Scientist: The target is a bacterial type II toxin-antitoxin system toxin of the RelE/ParE family: MDKIEKALRKLSPAERKSIKAVLRKIIKREIEGLDIKKLKGRGDIFRVRKGNIRIIYRVNNGETHILNISRRNEQTYDL

The starting design is a nanobody: EVQLLESGGGEVQPGGSLRLSCAASDLSFWLKAMSWYRQAPGKQREWVSTIGIAGKTNYAESVKGRFTISRDNAKNTLYLQMSSLRAEDTAVYYCARLDDRRPDYENPANYDVWGQGTLVTVKP

The predicted pose of the binder on its target:
């Protein structure tokens, strides 16, 4: 099962709207004001937080890939 | 679950035009690169075109300048505008979704969802 689809289905409608706005900014590289950190050991993988929700994404050769969407304390990831 | 459904295929004369549509059923559609593939009778499935999540497009050399891929994320729909159609364009056309972990869009094994296909016939 697609884990991004699964994660989006778990969000409330209000959370989905808020997360969609953040995702659009990441895809467009309009990242000013976002709570972003680079993940340890990987120069191309980033984490952004919006409230209790965390988005993991990769930027490679100018292309953005959304890898994970989860709640902070529920994070069990497989990359 | 995630489903892709193609439509818009049909019969057309050489030099004609068709627009294919691919409707998606998922919330994550707009976060995925999407492609068109085609398969002529007795042949292997062939890559046609890809559009990325930021809108960058790529085309097989055989269709460049004649086909245009696009997407409407509000409608969860992928399109292929085909013009200057030739007999060799006759095939079943499939839309497909690229697996985010496998970025080579010209390898059909890298796609995790496929549509059922729509037939395009260009008369001789």
């Amino acid at each position: 099962m697609d884990k991004i689809e699964k994660a989006l289905r778990k969000l409330s409608p209000a959370e989905r709207k808020s997360i969609k706005a953040v995702l659009r900014k990441i895809i467009k590289r309009e990242i000013e004001g976002l709570d972003i950190k680079k993940l340890k050991g990987r120069g191309d993988i980033f984490r952004v937080r919006k409230g209790n929700i965390r988005i993991i994404y990769r930027v490679n050769n100018g292309e953005t890939h959304i890898l994970n969407i989860s709640r902070r304390n529920e994070q069990t990831y497989d990359l | 679950e995630v489903q892709l459904l193609e439509s818009g295929g049909g019969e057309v004369q050489p030099g004609g035009s068709l627009r294919l549509s691919c409707a998606a059923s998922d919330l994550s559609f707009w976060l995925k690169a999407m492609s068109w593939y085609r398969q002529a009778p007795g042949k292997q499935r062939e890559w046609v075109s890809t559009i990325g999540i930021a809108g960058k497009t790529n085309y097989a050399e055989s269709v460049k300048g004649r086909f245009t891929i696009s997407r409407d994320n509000a409608k969860n729909t992928l399109y292929l505008q085909m013009s200057s159609l030739r007999a060799e364009d006759t095939a079943v056309y499939y839309c497909a979704r690229l697996d985010d972990r496998r970025p080579d869009y010209e390898n059909p094994a890298n796609y995790d969802v496929w549509g059922q296909g729509t037939l395009v016939t260009v008369k001789p």

How does it sit on the toxin?

Colleague: Mostly through CDR1, its first binding loop. Numbering sequentially along each chain, the binder's Trp30 lies against a target helix at Lys20, Leu23, Arg24 and Ile27, with Leu31 alongside. Binder Leu27 and Ser28 hydrogen-bond to target Glu5, while binder Lys32 and Arg97 form salt bridges with target Asp2. In CDR2, Ile53 rests on target Ile27 and Thr64. All structures and outcomes here are computed predictions, not measurements.

Scientist: What happens with Ser28 to Tyr and Ile53 to Phe in the binder?

Colleague: Predicted affinity is lower, so the start remains the baseline. Ser28 normally hydrogen-bonds to target Glu5, and Ile53 fits against target Ile27 and Thr64. Bulky rings may crowd either site, but the variant cannot be placed reliably enough to tell.

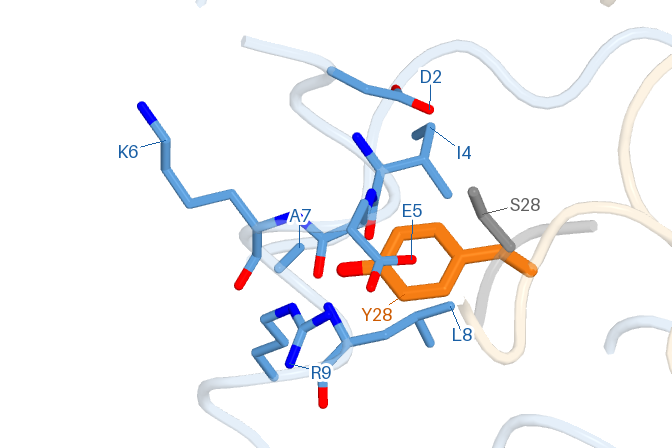
Ser28 (gray) to Tyr (orange), overlaid on the baseline pose, with target residues including Glu5 and Leu8 in blue. In every panel, a dashed line is a polar contact in that particular model; only those that persist from model to model count as bonds in the text.

Scientist: And Asp26 to Gly with Lys32 to Tyr, both in CDR1?

Colleague: The calculation disfavors the pair. Glycine removes an acid close to target Asp2 and Glu5, but tyrosine cannot replace the lysine's salt bridge to Asp2. That loss may outweigh any relief from repulsion, though the new pose is uncertain.

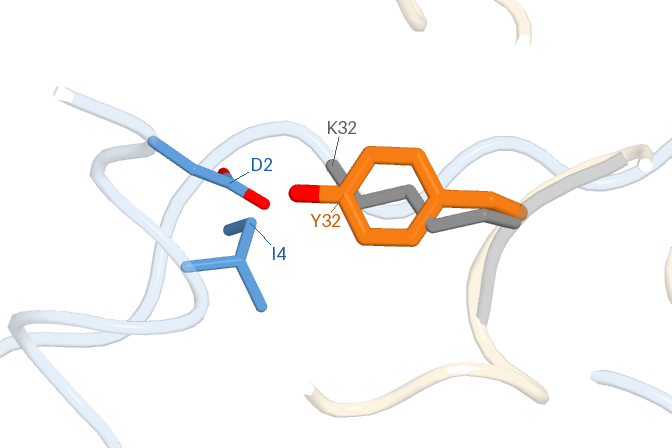
Lys32 to Tyr, overlaid on the baseline pose near target Asp2 and Ile4.

Scientist: What about Ser28 to Tyr with Arg97 to Tyr in CDR3?

Colleague: This is disfavored too. It replaces the small hydroxyl side chain at target Glu5 and a positive charge at target Asp2. No dependable pose emerges, and either change could be responsible.

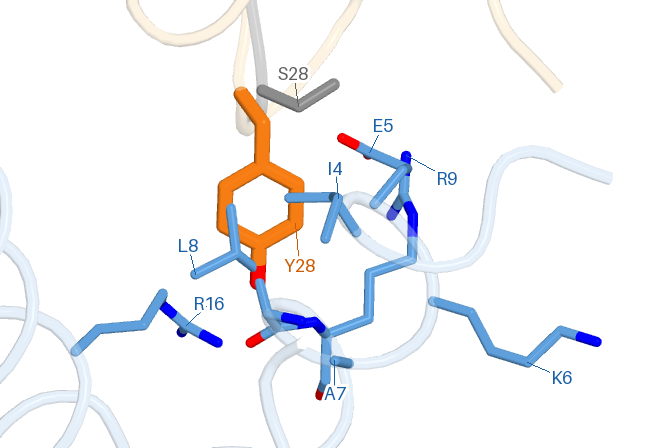
Ser28 to Tyr, overlaid on the baseline pose near target Glu5, Leu8 and Arg9.

Scientist: How does Lys56 to Tyr, in CDR2, fare alone?

Colleague: It lowers predicted affinity, and the baseline stays. The lysine only grazes target Glu63, yet without it the binder's placement becomes uncertain. Attraction between their opposite charges may matter more than that light contact suggests.

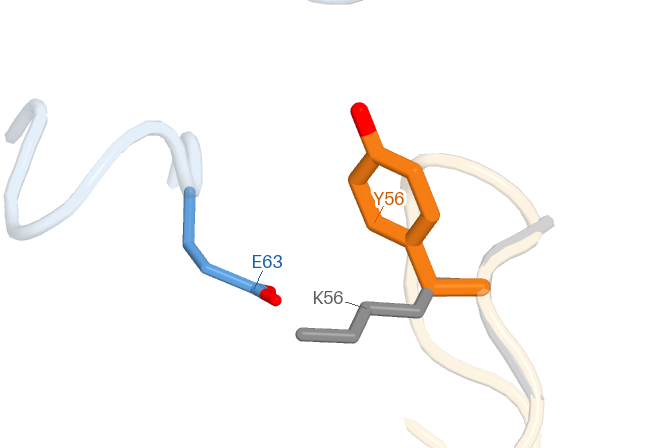
Lys56 to Tyr, overlaid on the baseline pose beside target Glu63.

Scientist: What comes of Asp100 to Asn and Pro103 to Thr in CDR3?

Colleague: Predicted affinity is much higher, and both changes enter the baseline. Asp100 only skims target His65 and Ile66, whereas asparagine hydrogen-bonds to the backbone of target Ile66 and Leu67. Its amide can donate a hydrogen bond as well as accept one, which plausibly suits this strand. Thr103 brushes target Arg58 and His65, where proline has no lasting contact. Elsewhere, binder Lys56 gains a hydrogen bond to the backbone of target Asn61. The credit belongs to the pair.

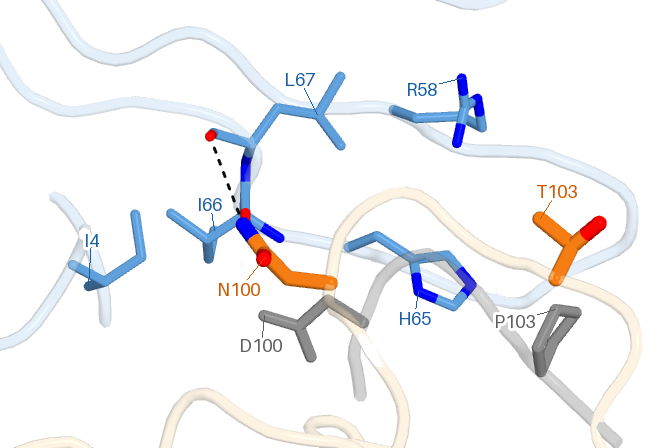
Asp100 to Asn and Pro103 to Thr, with target Arg58, His65, Ile66 and Leu67.

Scientist: From there, what about Leu31 to His and Arg101 to Gln?

Colleague: The calculation strongly disfavors them, and neither is kept. Leu31 nestles against target Leu23 and Ile66, a greasy patch likely to suit polar histidine poorly. Arg101, in CDR3, has just glancing contact with target Arg58, Leu67 and Asp78. Without a trustworthy pose or separate changes, the cause stays open.

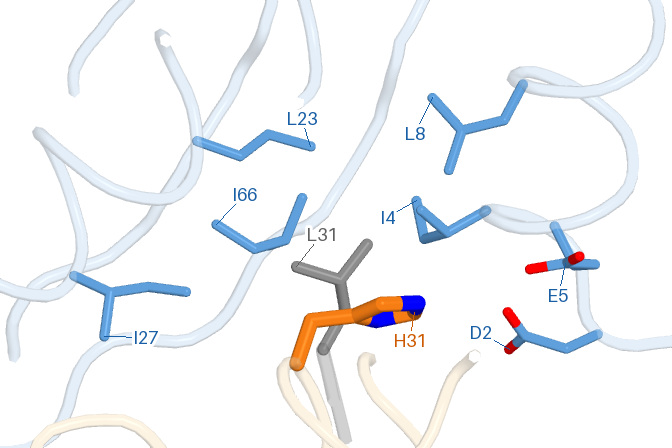
Leu31 to His, with target Leu23, Ile27 and Ile66.

Scientist: And Leu98 to Phe, in CDR3?

Colleague: That change is favored by the calculation and joins the baseline. Leucine hardly reaches target His65, while phenylalanine lies against it, probably because a broad, flat ring offers histidine more surface. Binder Tyr105 also gains a hydrogen bond to His65, although Asn100 loses its bond to target Leu67.

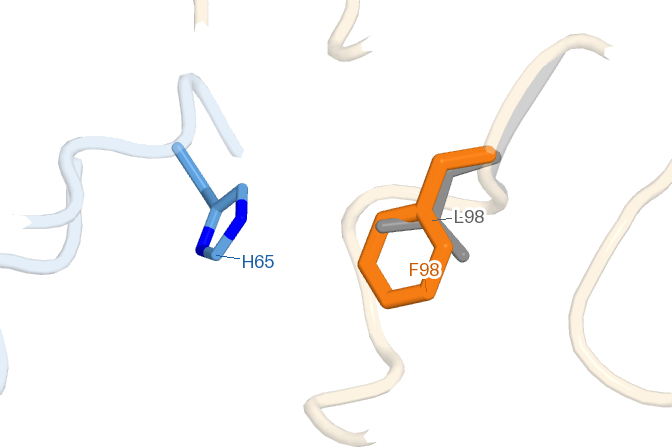
Leu98 to Phe beside target His65.

Scientist: What do Ile53 to Thr and Arg102 to Gln do?

Colleague: Predicted affinity is about the same, so the baseline holds. Threonine keeps contact with target Ile27 and trades packing on Thr64 and Ile66 for hydrogen bonds with Glu63 and Thr64. In CDR3, the backbone bond to target Arg58 passes from position 102 to Arg101. Gains and losses seem to balance.

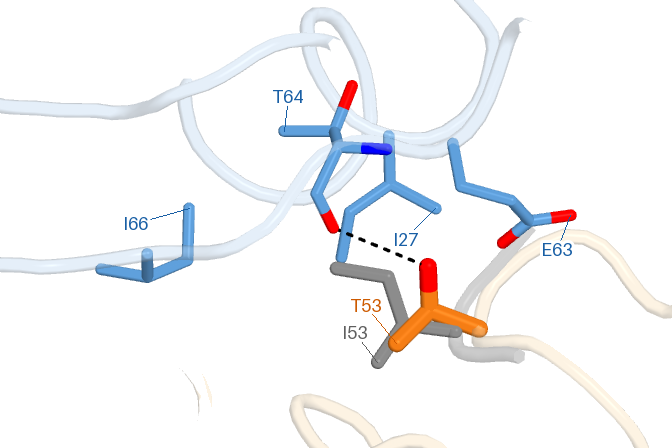
Ile53 to Thr, with target Ile27, Glu63, Thr64 and Ile66.

Scientist: How about Phe98 to Gln?

Colleague: Predicted affinity falls, so phenylalanine stays. Glutamine makes only faint contact with target His65, and binder Tyr105 loses its hydrogen bond there. This suggests that the ring helps both by packing and by positioning Tyr105.

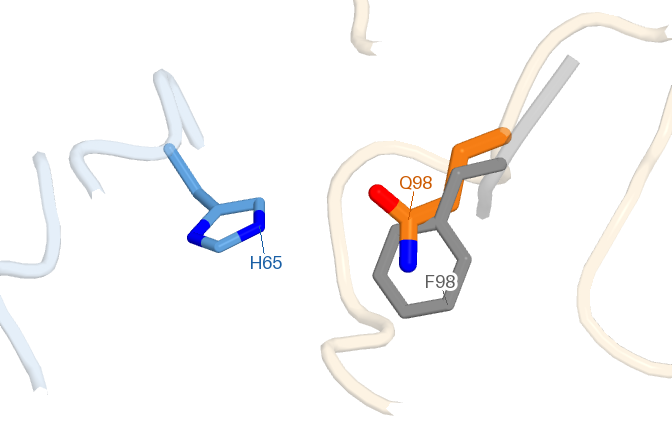
Phe98 to Gln beside target His65.

Scientist: What about a round with Trp30 to Gln and Ile53 to Met?

Colleague: It is heavily disfavored by the calculation. Tryptophan spans the target helix from Lys20 to Ile27, while glutamine finds no stable hold. Methionine still meets target Ile27 and Thr64, exchanging Ile66 for His65. The missing ring is the likelier cause, though this round does not isolate it.

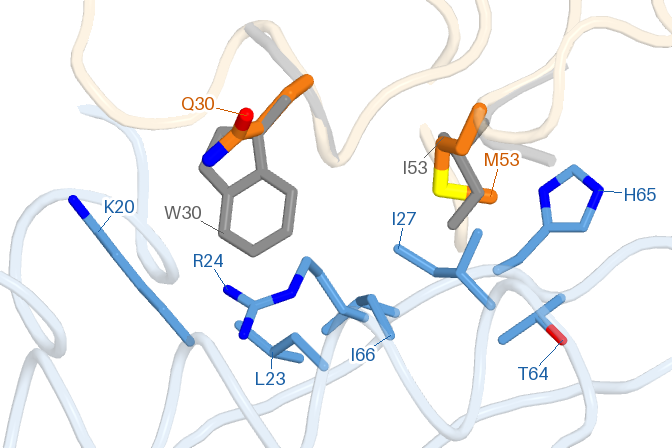
Trp30 to Gln and Ile53 to Met, with target Lys20, Leu23, Arg24, Ile27 and Thr64.

Scientist: And Leu27 to Phe with Ser28 to Asp?

Colleague: The calculation has no real preference, and the baseline is unchanged. Leu27's backbone bond to target Glu5 and Ser28's bond, now to target Asp2, both disappear, leaving the new residues in loose contact. Binder Asp26 also no longer sits near the like charge of Glu5, which might compensate.

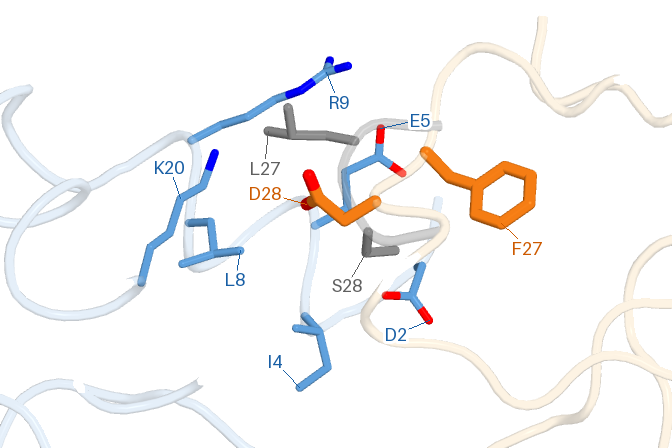
Leu27 to Phe and Ser28 to Asp, with target Asp2, Glu5, Leu8 and Lys20.

Scientist: What if Ile53 to Thr comes with Arg97 to Phe?

Colleague: Then predicted affinity is lower, and neither carries forward. Threonine again hydrogen-bonds to target Glu63 and Thor64, but phenylalanine loses the arginine's light contact with target Asp2. Binder Lys56 also loses its bond to target Asn61. Since threonine is tolerated in its earlier pairing, suspicion falls on removing the charge at 97.

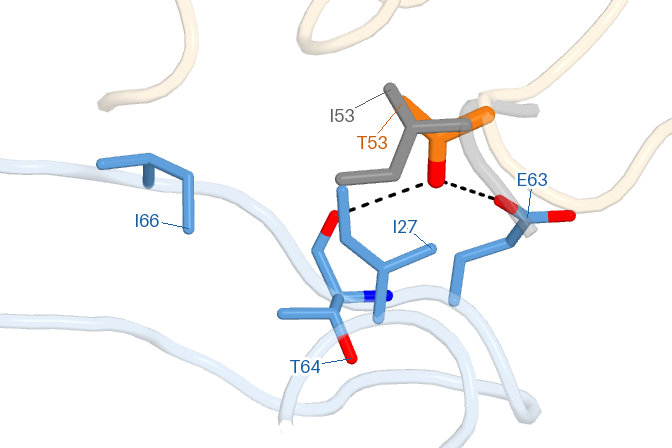
Ile53 to Thr among target Ile27, Glu63, Thr64 and Ile66.

Scientist: How does Lys56 to Leu compare?

Colleague: Its predicted affinity is far lower, so lysine stays. Leucine's side chain cannot make the hydrogen bond to the backbone of target Asn61, and the complex has no reliable arrangement. Together with the tyrosine result, this suggests a need for a flexible, positive side chain near target Glu63.

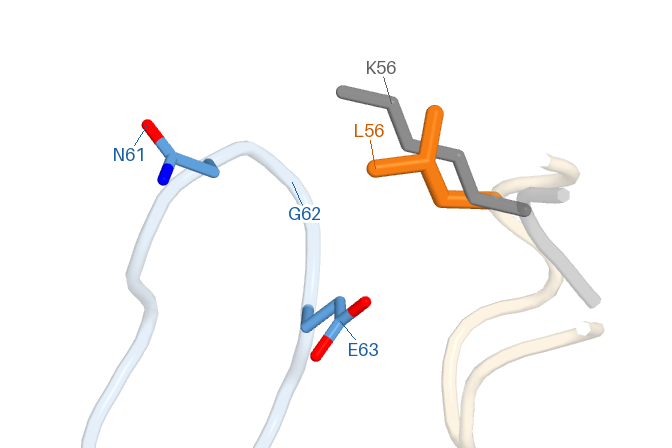
Lys56 to Leu, with target Asn61, Gly62 and Glu63.

Scientist: And Arg97 to Lys with Phe98 to Asn?

Colleague: Predicted affinity is essentially level, leaving the baseline in place. Asparagine gives up the close fit against target His65, but lysine turns a marginal contact with target Asp2 into a salt bridge, and binder Leu27 regains target Leu8. Those gains may offset the lost ring.

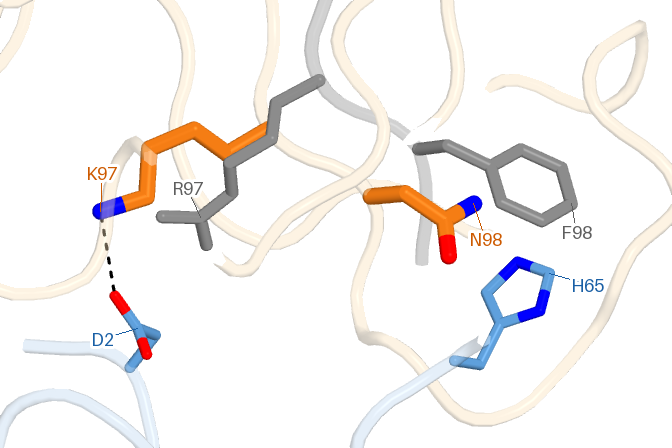
Arg97 to Lys and Phe98 to Asn, with target Asp2 and His65.

Scientist: What follows from Trp30 to Gly and Tyr105 to Leu?

Colleague: A large drop in predicted affinity, so both are left behind. Glycine has no side chain to cover the target helix, and leucine, in CDR3, lacks the tyrosine hydroxyl suited to bonding with target Glu63 and His65. Neither replacement stays in contact, so both losses may contribute.

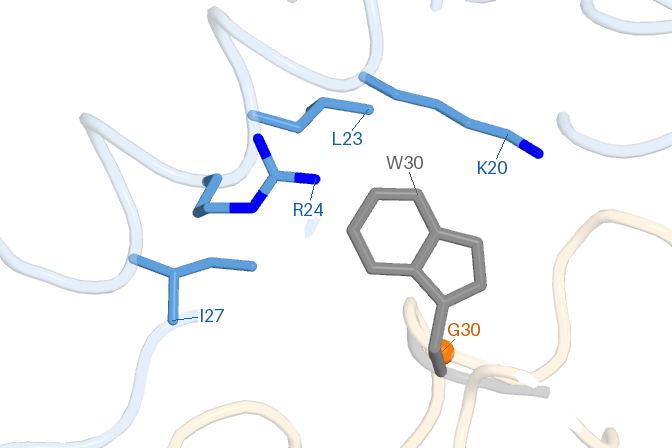
Trp30 to Gly, with target Lys20, Leu23, Arg24 and Ile27.

Scientist: What about Gly52 to Phe and Ile53 to Leu, in CDR2?

Colleague: The calculation favors this pair, which becomes part of the baseline. Glycine scarcely meets target Glu63, whereas phenylalanine rests against it, perhaps filling unused space. Leucine keeps contact with target Ile27 but not Thor64 or Ile66. Binder Tyr105 shifts a hydrogen bond from target Glu63 to Asn60, and Lys56 loses its bond to target Asn61. The benefit cannot be assigned to either change alone.

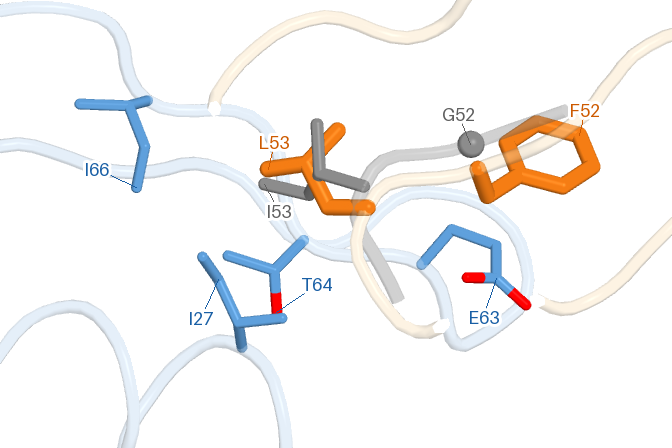
Gly52 to Phe and Ile53 to Leu, with target Ile27, Glu63, Thr64 and Ile66.

Scientist: Which design ranks highest overall?

Colleague: The one combining Gly52 to Phe, Ile53 to Leu, Leu98 to Phe, Asp100 to Asn and Pro103 to Thr. Its interface is confidently modelled, and its predicted affinity is much higher than the start's: EVQLLESGGGEVQPGGSLRLSCAASDLSFWLKAMSWYRQAPGKQREWVSTIFLAGKTNYAESVKGRFTISRDNAKNTLYLQMSSLRAEDTAVYYCARFDNRRTDYENPANYDVWGQGTLVTVKP

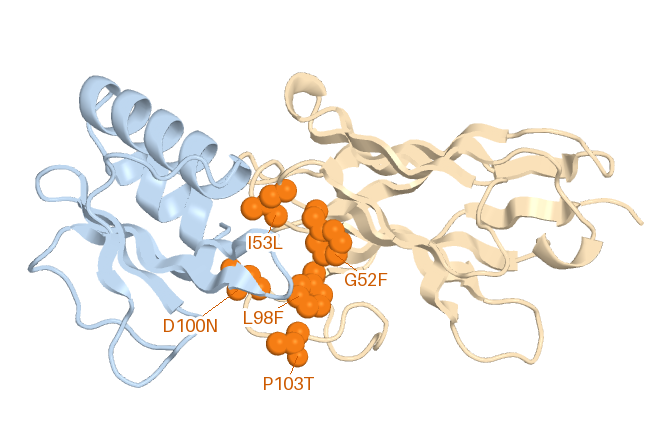
The final complex, with the target pale blue, the binder pale orange and side chains that differ from the start as orange spheres.

Scientist: So what does this target want from a binder?

Colleague: The predictions favor hydrophobic cover for the target helix around Leu23 and Ile27, supplied by binder Trp30, Leu31 and Leu53. Near target Asp2, they favor positive side chains at binder positions 32 and 97. That evidence comes from paired changes, so individual contributions are inferred.

Along the target's strands, single changes support lysine at binder position 56, near Glu63, and phenylalanine at 98, against His65, although asparagine at 98 is tolerated alongside Lys97. The binder's Asn100 and Thr103 are favored together, offering neutral polar groups to the strands, as are Phe52 and Leu53. Its Tyr105 adds hydrogen bonds to target Asn60 and His65.

Binder positions 27, 28, 53 and 102 accept some variation, though both pairings with Tyr28 are disfavored. Above all, the predictions argue against shrinking Trp30, making Leu31 polar, or removing the positive charges that face the target's acidic residues.